The target is a type II toxin-antitoxin system VapC family toxin from Geminicoccus.

Target sequence: MIPEMQRFLLDTNIVVRWLYQPERIPLDIQDRLRRSVTAPMFSAVTPYELTLKSNIGKLGLDVADLLERLASYGFMELPVRAVHAVEAGRLPLFHRDPFDRLLVAQARIEDCILVTTDTQLAAFDVTVHHVPR

Starting binder: QEVEDKAQVLMSITEEEVLEAIRMYEDEARRSSDGRYAKSAARHAELLRAALEEKRRILEEQAQ

Folding the sequences together gives this model.
């Protein structure tokens, strides 16, 4: 695997930081994402998670605007497929967050580096690029 | 401007590696059952092709 061919999947909070709080993402990670021949990705899980949190009043984000911004930055949406869902269901039960399990499953199957603040996700045998909380 | 920015990134990447990435995205565009993903992959492949052409022009100009 050539390092420039590595694909990156950003978890939901990293997507939000990239768009609205870029200072909370280390510059070396930002540079690595920009220097890749591959487009950075977000999961279709992310707009679902953000829409859910907005409906229950936890976030004040405009998800439609967020999706437009991601497209303008050249992000690609990684669709959720049945194989991802089946894999997510098979993961060990020590971590129960369904959004995180889907992201891990997608990253494993699509051979992506998962960019996340959650160091515990590495226990799922997925390549993680850790972003400090 | 997006083409030019990407061409600068490609200056540190071999043409073979860029062509491999282009083939990957073009293949995904043909095989994907998700039409939105297929269009996104095709668009990224087109960007890489345009940026590779720009890189070639820069290198040819520098060789003069």
């Amino acid at each position: 695997m050539i390092p420039e061919m590595q694909r990156f999947l950003l978890d939901t909070n990293i997507v939000v930081r990239w768009l609205y709080q870029p200072e909370r993402i280390p510059l070396d990670i930002q540079d690595r994402l920009r220097r890749s021949v591959t487009a950075p990705m977000f999961s279709a899980v992310t707009p679902y998670e953000l829409t859910l949190k907005s409906n229950i009043g936890k976030l004040g984000l405009d998800v439609a605007d967020l999706l437009e911004r991601l497209a303008s930055y050249g992000f690609m949406e990684l669709p959720v497929r049945a194989v991802h869902a089946v894999e997510a269901g098979r993961l060990p039960l020590f971590h129960r967050d369904p959004f995180d399990r889907l992201l891990v499953a997608q990253a494993r199957i699509e051979d992506c580096i998962l960019v996340t603040t959650d160091t515990q996700l590495a226990a799922f045998d997925v390549t993680v690029h850790h972003v400090p909380r | 401007q997006e083409v030019e920015d990407k061409a600068q990134v490609l200056m540190s990447i071999t043409e073979e590696e860029v062509l491999e990435a282009i083939r990957m995205y073009e293949d995904e565009a043909r095989r994907s059952s998700d039409g939105r993903y297929a269009k996104s992959a095709a668009r990224h492949a087109e960007l890489l092709r345009a940026a590779l052409e720009e890189k070639r022009r820069i290198l040819e100009e520098q060789a003069q």

All structures and binding effects here are computed predictions that still need experimental testing.

## Variant 1

The binder changes Y to Q at position 37 and H to W at position 44, both in helix 3. Y37 hydrogen-bonds to target R7 and touches M76 and P79; H44 meets target A39 and bonds to V37's backbone.

The variant ranks higher and becomes the template for further mutations. In a shifted pose, Q37 hydrogen-bonds to target E77's backbone, while W44 keeps the V37 bond and covers target V37 through P40 and G74. Either the new bond or the broader ring could explain the gain.

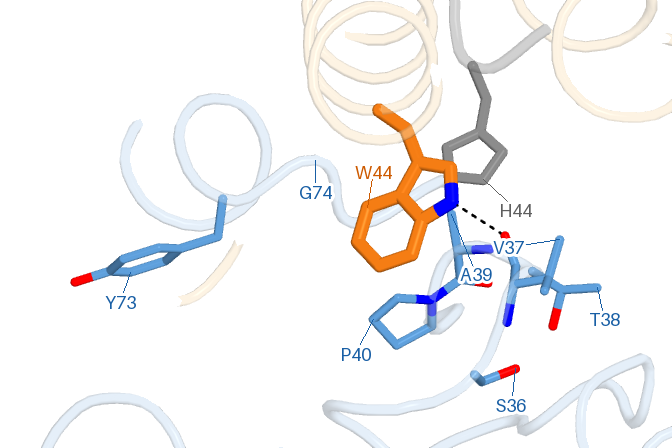
H (gray) to W (orange) at position 44, with target S36 through P40, Y73 and G74 in blue. In every panel, a dashed line is a polar contact in that particular model; the text counts only contacts that most of the models share.

## Variant 2

Helix 3 takes Q to H at position 37, S to T at 40 and L to F at 48. Q37 and S40 bond to the backbones of target E77 and F75, respectively; L48 touches target V37.

This design ranks far lower. Both bonds disappear, while F48 still meets V37. Lost bonding and threonine's extra methyl in a tight space are plausible causes.

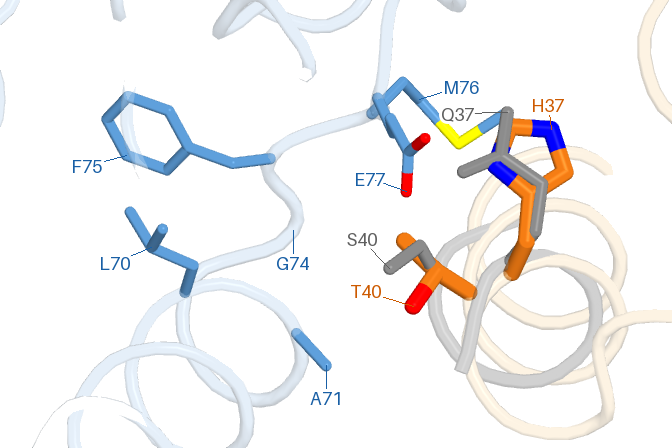
S to T at position 40 and Q to H at 37, beside target G74 through E77.

## Variant 3

The mutations are R to M at position 36, Q to L at 37 and R to K at 43. On the target, R36 touches L67, E68 and A71, while Q37 and R43 bond to the backbones of E77 and S72.

The result ranks lower. M36 keeps the same neighbors, but L37 and K43 make neither bond. Leucine's side chain cannot hydrogen-bond, which may contribute.

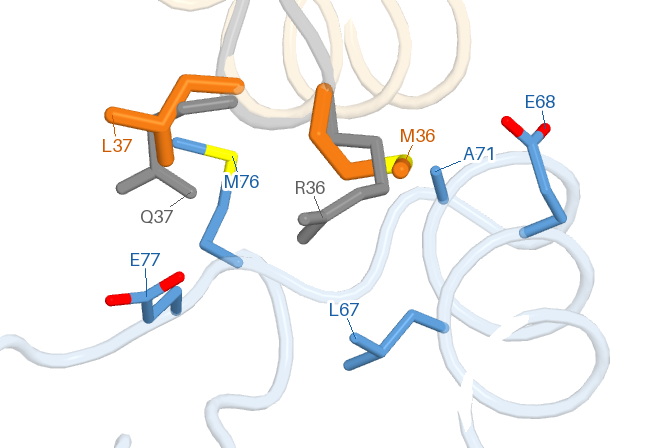
R to M at position 36 and Q to L at 37, near target E68, A71 and M76.

## Variant 4

Q to R at position 37 and R to S at 43 replace those same partners of target E77 and S72.

The ranking holds roughly level. R37 keeps the E77 backbone bond, and S43 finds target A71's backbone. Preserving such bonds may matter more than the exact side chains.

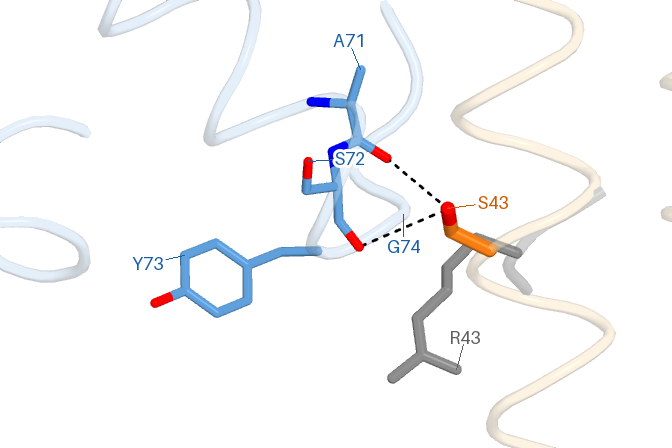
R to S at position 43, alongside target A71 through G74.

## Variant 5

Helix 1 takes K to L at position 6 and V to A at 9, alongside S to D at 40. K6 bonds to the target backbone at R34 and S36, V9 touches target E4 and R35, and S40 bonds to target F75.

The combination ranks far lower. The pose moves, those bonds vanish, and D40 rests against target M76. A charge against this nonpolar side chain may compound the losses.

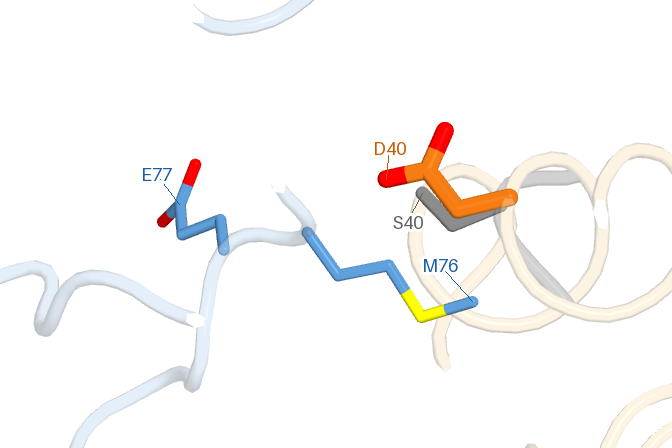
S to D at position 40 near target M76 and E77, with the old binder overlaid on the new pose.

## Variant 6

I to M at position 13, in the first loop, accompanies R to N at 43. I13 touches target I2; R43 meets target G74 and bonds to S72's backbone.

Ranking higher, this becomes the template. M13 lies against target E4 and V37, and N43 bonds to target A71's backbone. Flexible methionine and a short amide may each fit better, though their effects cannot be separated.

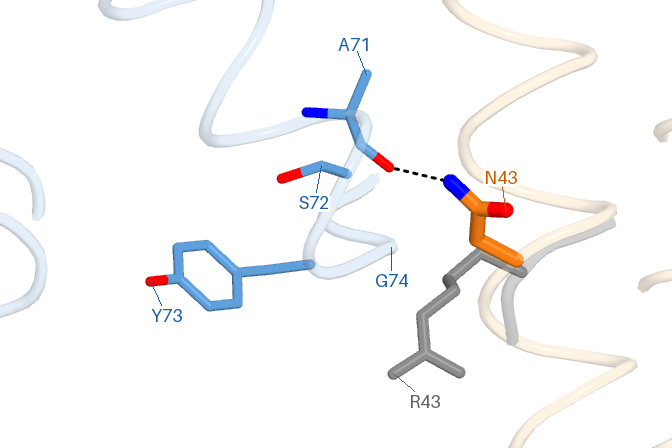
R to N at position 43, facing target A71 through G74.

## Variant 7

This variant pairs E to Y at position 17, in helix 2, with W to F at 44. E17 only grazes target I2; W44 spans target V37 through P40 and G74.

It ranks lower. Y17 gains a bond to target E4's backbone, but F44 loses target P40, G74 and the V37 bond. Phenylalanine's smaller ring, lacking a hydrogen-bond donor, is the likely liability.

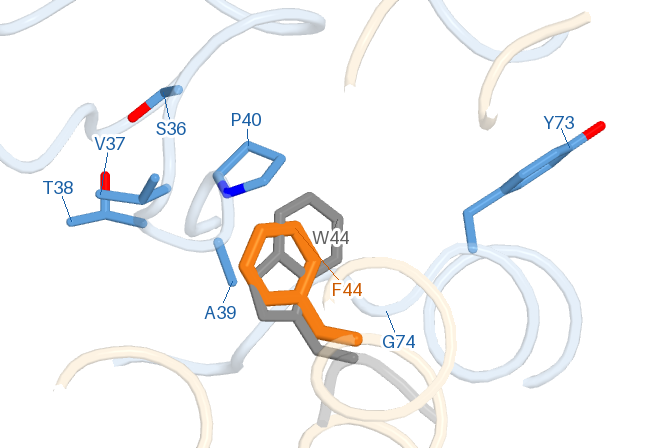
W to F at position 44, by target V37 through P40 and G74.

## Variant 8

Q to R at position 37 and S to M at 40 alter the residues bonded to target E77 and F75.

The pair ranks far lower. R37 retains its bond, while M40 touches target A71 and G74 through M76 without one. Since R37 is tolerated in variant 4, methionine's bulk is the stronger suspect.

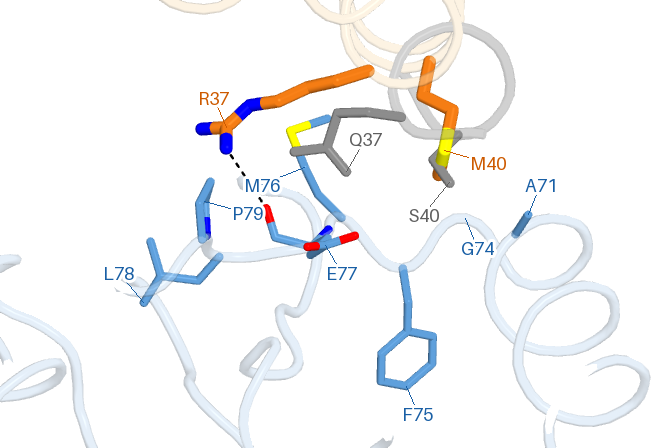
S to M at position 40 and Q to R at 37, along target G74 through P79.

## Variant 9

Next come R to K at position 36 and Q to M at 37. In this template, R36 forms a salt bridge with target E77, whose backbone bonds to Q37.

The design ranks much lower. K36 pairs with target E68 instead, and M37 scarcely reaches target M76 or E77. Losing glutamine's bond and packing probably hurts.

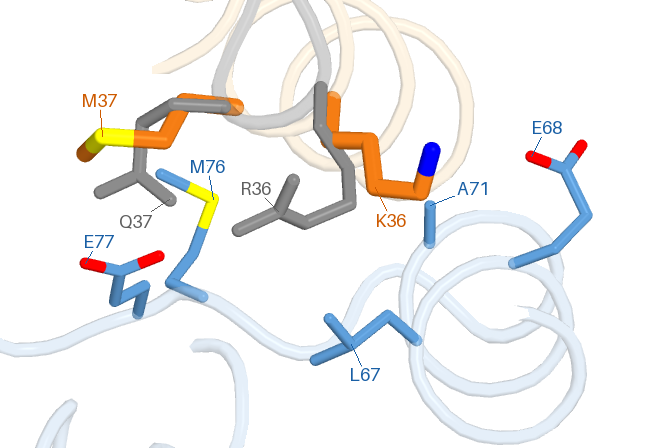
R to K at position 36 and Q to M at 37, near target E68, M76 and E77.

## Variant 10

The mutations are M to F at position 13, Q to R at 37 and W to M at 44. M13 touches target E4 and V37, Q37 meets target M76 and E77, and W44 covers the target loop around A39.

This ranks far lower. No reliable binding arrangement emerges, so contacts cannot explain the drop, though losing tryptophan's broad ring is a plausible factor.

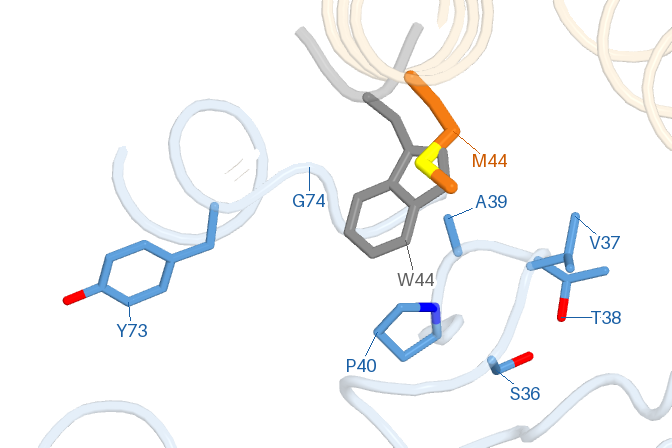
W to M at position 44, with target V37 through P40 and G74.

## Variant 11

L to M at position 10 joins R to E at 23 and R to L at 36. L10 grazes target V37, R23 has no consistent partner, and R36 touches target L67 and A71 while pairing with E77.

The variant ranks higher and is carried forward. M10 and E23 add no contacts, L36 rests on target E68, and binder D5 gains a salt bridge to target R34. That distant pairing may help, but the contacts single out no mutation.

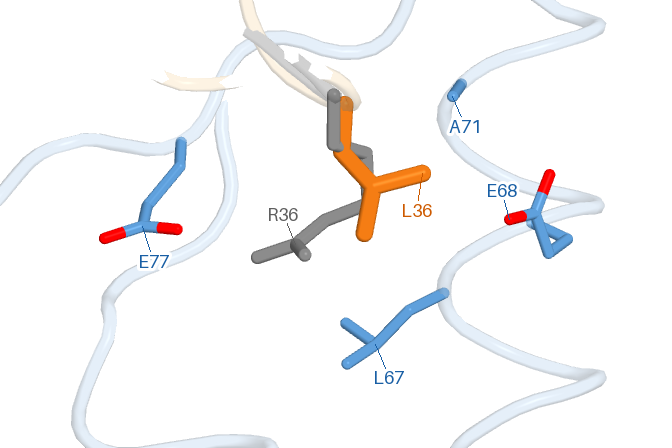
R to L at position 36, among target L67, E68, A71 and E77.

## Variant 12

E to L at position 28 comes with W to Y at 44. E28, in helix 2, touches target M76; W44 covers target V37 through P40 and G74.

A lower ranking follows. L28 still meets M76. Y44 bonds to the backbones of target V37 and T38 but, like phenylalanine, misses P40 and G74, suggesting that coverage matters more than extra bonding.

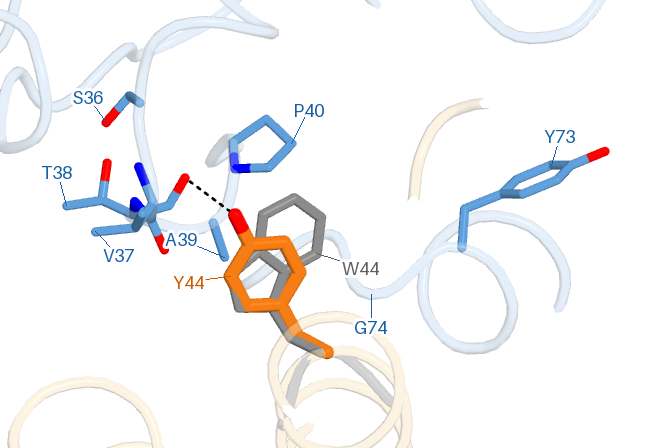
W to Y at position 44, beside target V37 through P40 and G74.

## Variant 13

The binder takes Y to R at position 25, E to R at 28 and N to V at 43. Y25 lies on target T38 and A39, bonding to the latter's backbone; E28 touches target M76; N43 bonds to target A71 and S72.

Together they rank far lower. R28 keeps M76, but R25 makes only glancing contact and V43 loses the backbone bonds. Lost aromatic packing and lost bonding may both count.

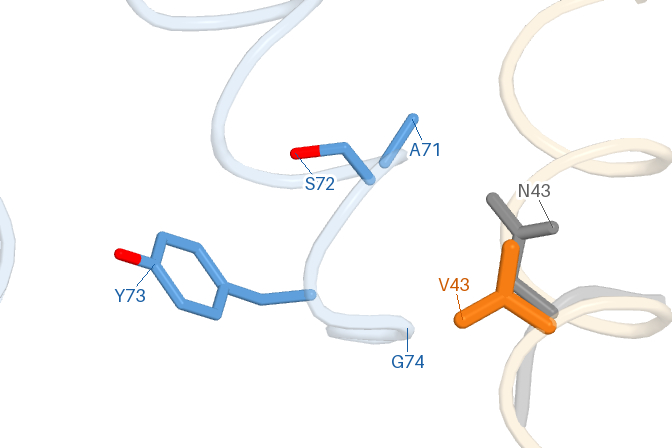
N to V at position 43, next to target A71 through G74.

## Variant 14

Q to E at position 8 accompanies S to A at 40. Q8 has no lasting target contact; S40 touches target A71 and G74 and bonds to F75.

The ranking is about unchanged. E8 stays free, and A40 keeps the packing without the bond. Small size therefore seems more important here than serine's hydroxyl.

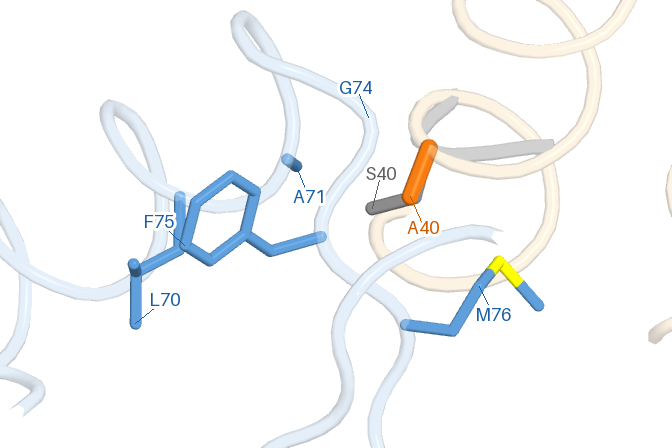
S to A at position 40, near target A71, G74 and F75.

## Variant 15

E to S at position 20 and E to A at 53 replace glutamates that make no regular target contact.

The variant ranks alongside the template. Neither new residue engages the target, which likely explains the tolerance.

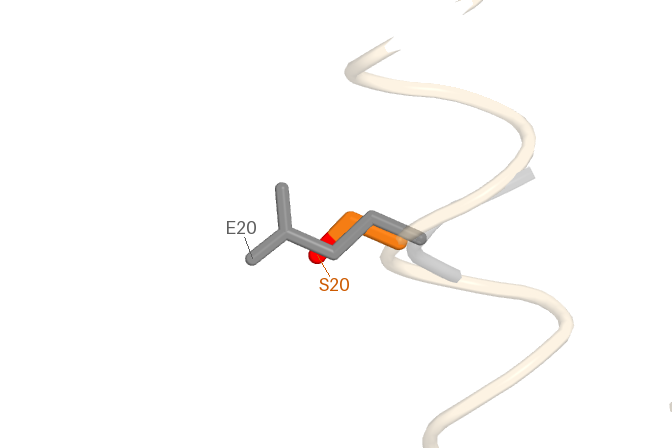
E to S at position 20, with no target residue close enough to draw.

## Variant 16

The mutations are S to G at position 12, E to I at 28 and E to R at 60. S12 hydrogen-bonds to target E4, E28 touches target M76, and E60 lies outside the interface.

Little changes in the ranking. G12 loses the bond, I28 keeps M76, and R60 remains unengaged. Both the bond and the charge at 28 appear dispensable.

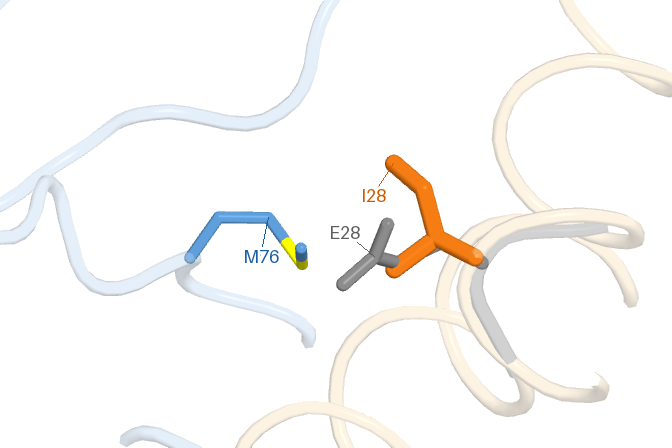
E to I at position 28, against target M76.

## Variant 17

D to Q at position 5 joins S to H at 12 and E to F at 17. D5 pairs with target R34, S12 bonds to target E4, and E17 skims target I2.

This ranks about the same. Q5 hydrogen-bonds to R34, H12 disengages, and F17 contacts target I2, E4, M5 and V37. Gains may offset losses, or packing on the target's N-terminal loop may add little.

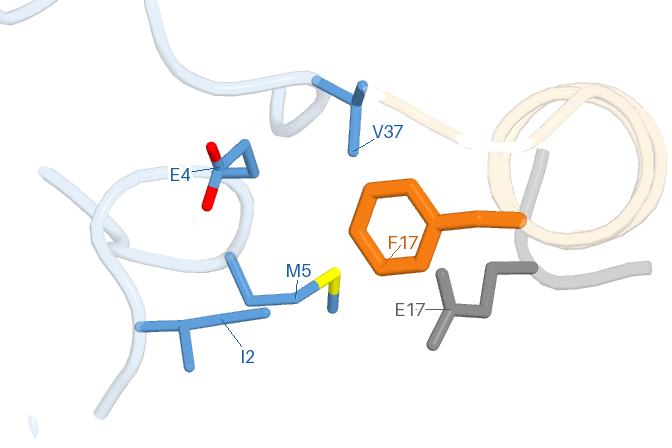
E to F at position 17, among target I2, E4, M5 and V37.

## Variant 18

V to I at position 18 is combined with S to A at 40. V18 has no stable target partner; S40 bonds to target F75's backbone.

The ranking stays essentially level. I18 adds no contact, and A40 again sits against target A71 and G74, supporting the idea that a small residue suffices.

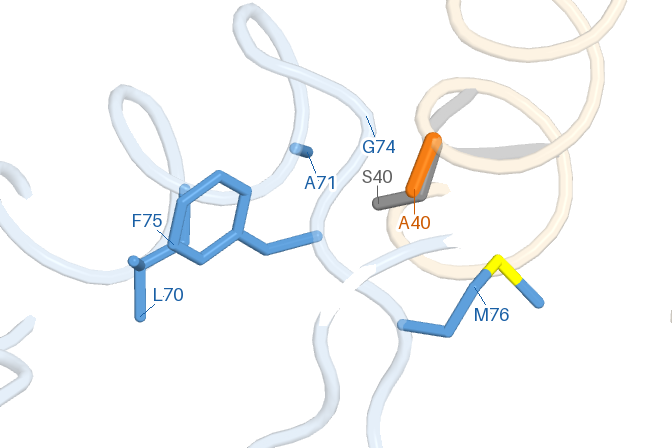
S to A at position 40, facing target A71, G74 and F75.

## Overall result

Variant 11 is the best design, ranking far higher than the start, with a confidently predicted interface. It carries the mutations of variants 1, 6 and 11: M10, M13, E23, L36, Q37, N43 and W44.

Final binder: QEVEDKAQVMMSMTEEEVLEAIEMYEDEARRSSDGLQAKSAANWAELLRAALEEKRRILEEQAQ

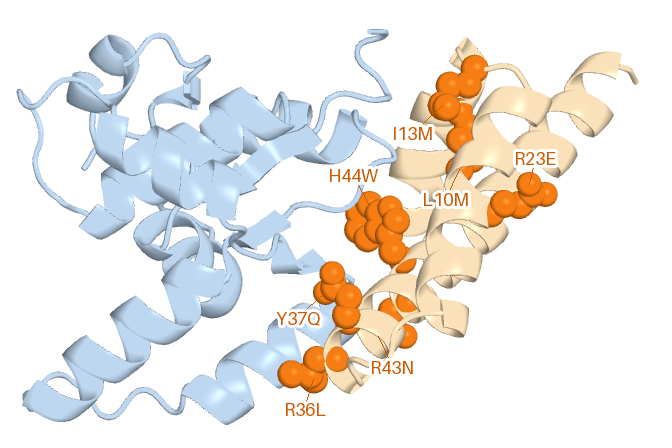
The final complex, with the target pale blue, the binder pale orange and side chains changed from the start as orange spheres.

## What the target wants

The predictions favor a binder whose helix 3 combines close packing with hydrogen bonds to exposed target backbone. Because mutations come in groups, individual roles are inferred. Position 44 prefers tryptophan, broad enough to reach target P40 and G74. Position 40 suits a small residue, serine or alanine. Position 37 favors a donor that reaches target E77's backbone, such as glutamine, while 43 accepts short polar residues.

Supporting contacts come from binder Y25 on target T38 and A39, M13 on target E4 and V37, and K6 on the target backbone at R34 and S36. Binder positions 8, 12, 17, 18, 20, 28, 53 and 60 appear more forgiving.

The predictions argue against larger residues at 40, smaller ones at 44, nonpolar ones at 37, and replacements that give up the backbone bonds at 6, 25 or 43.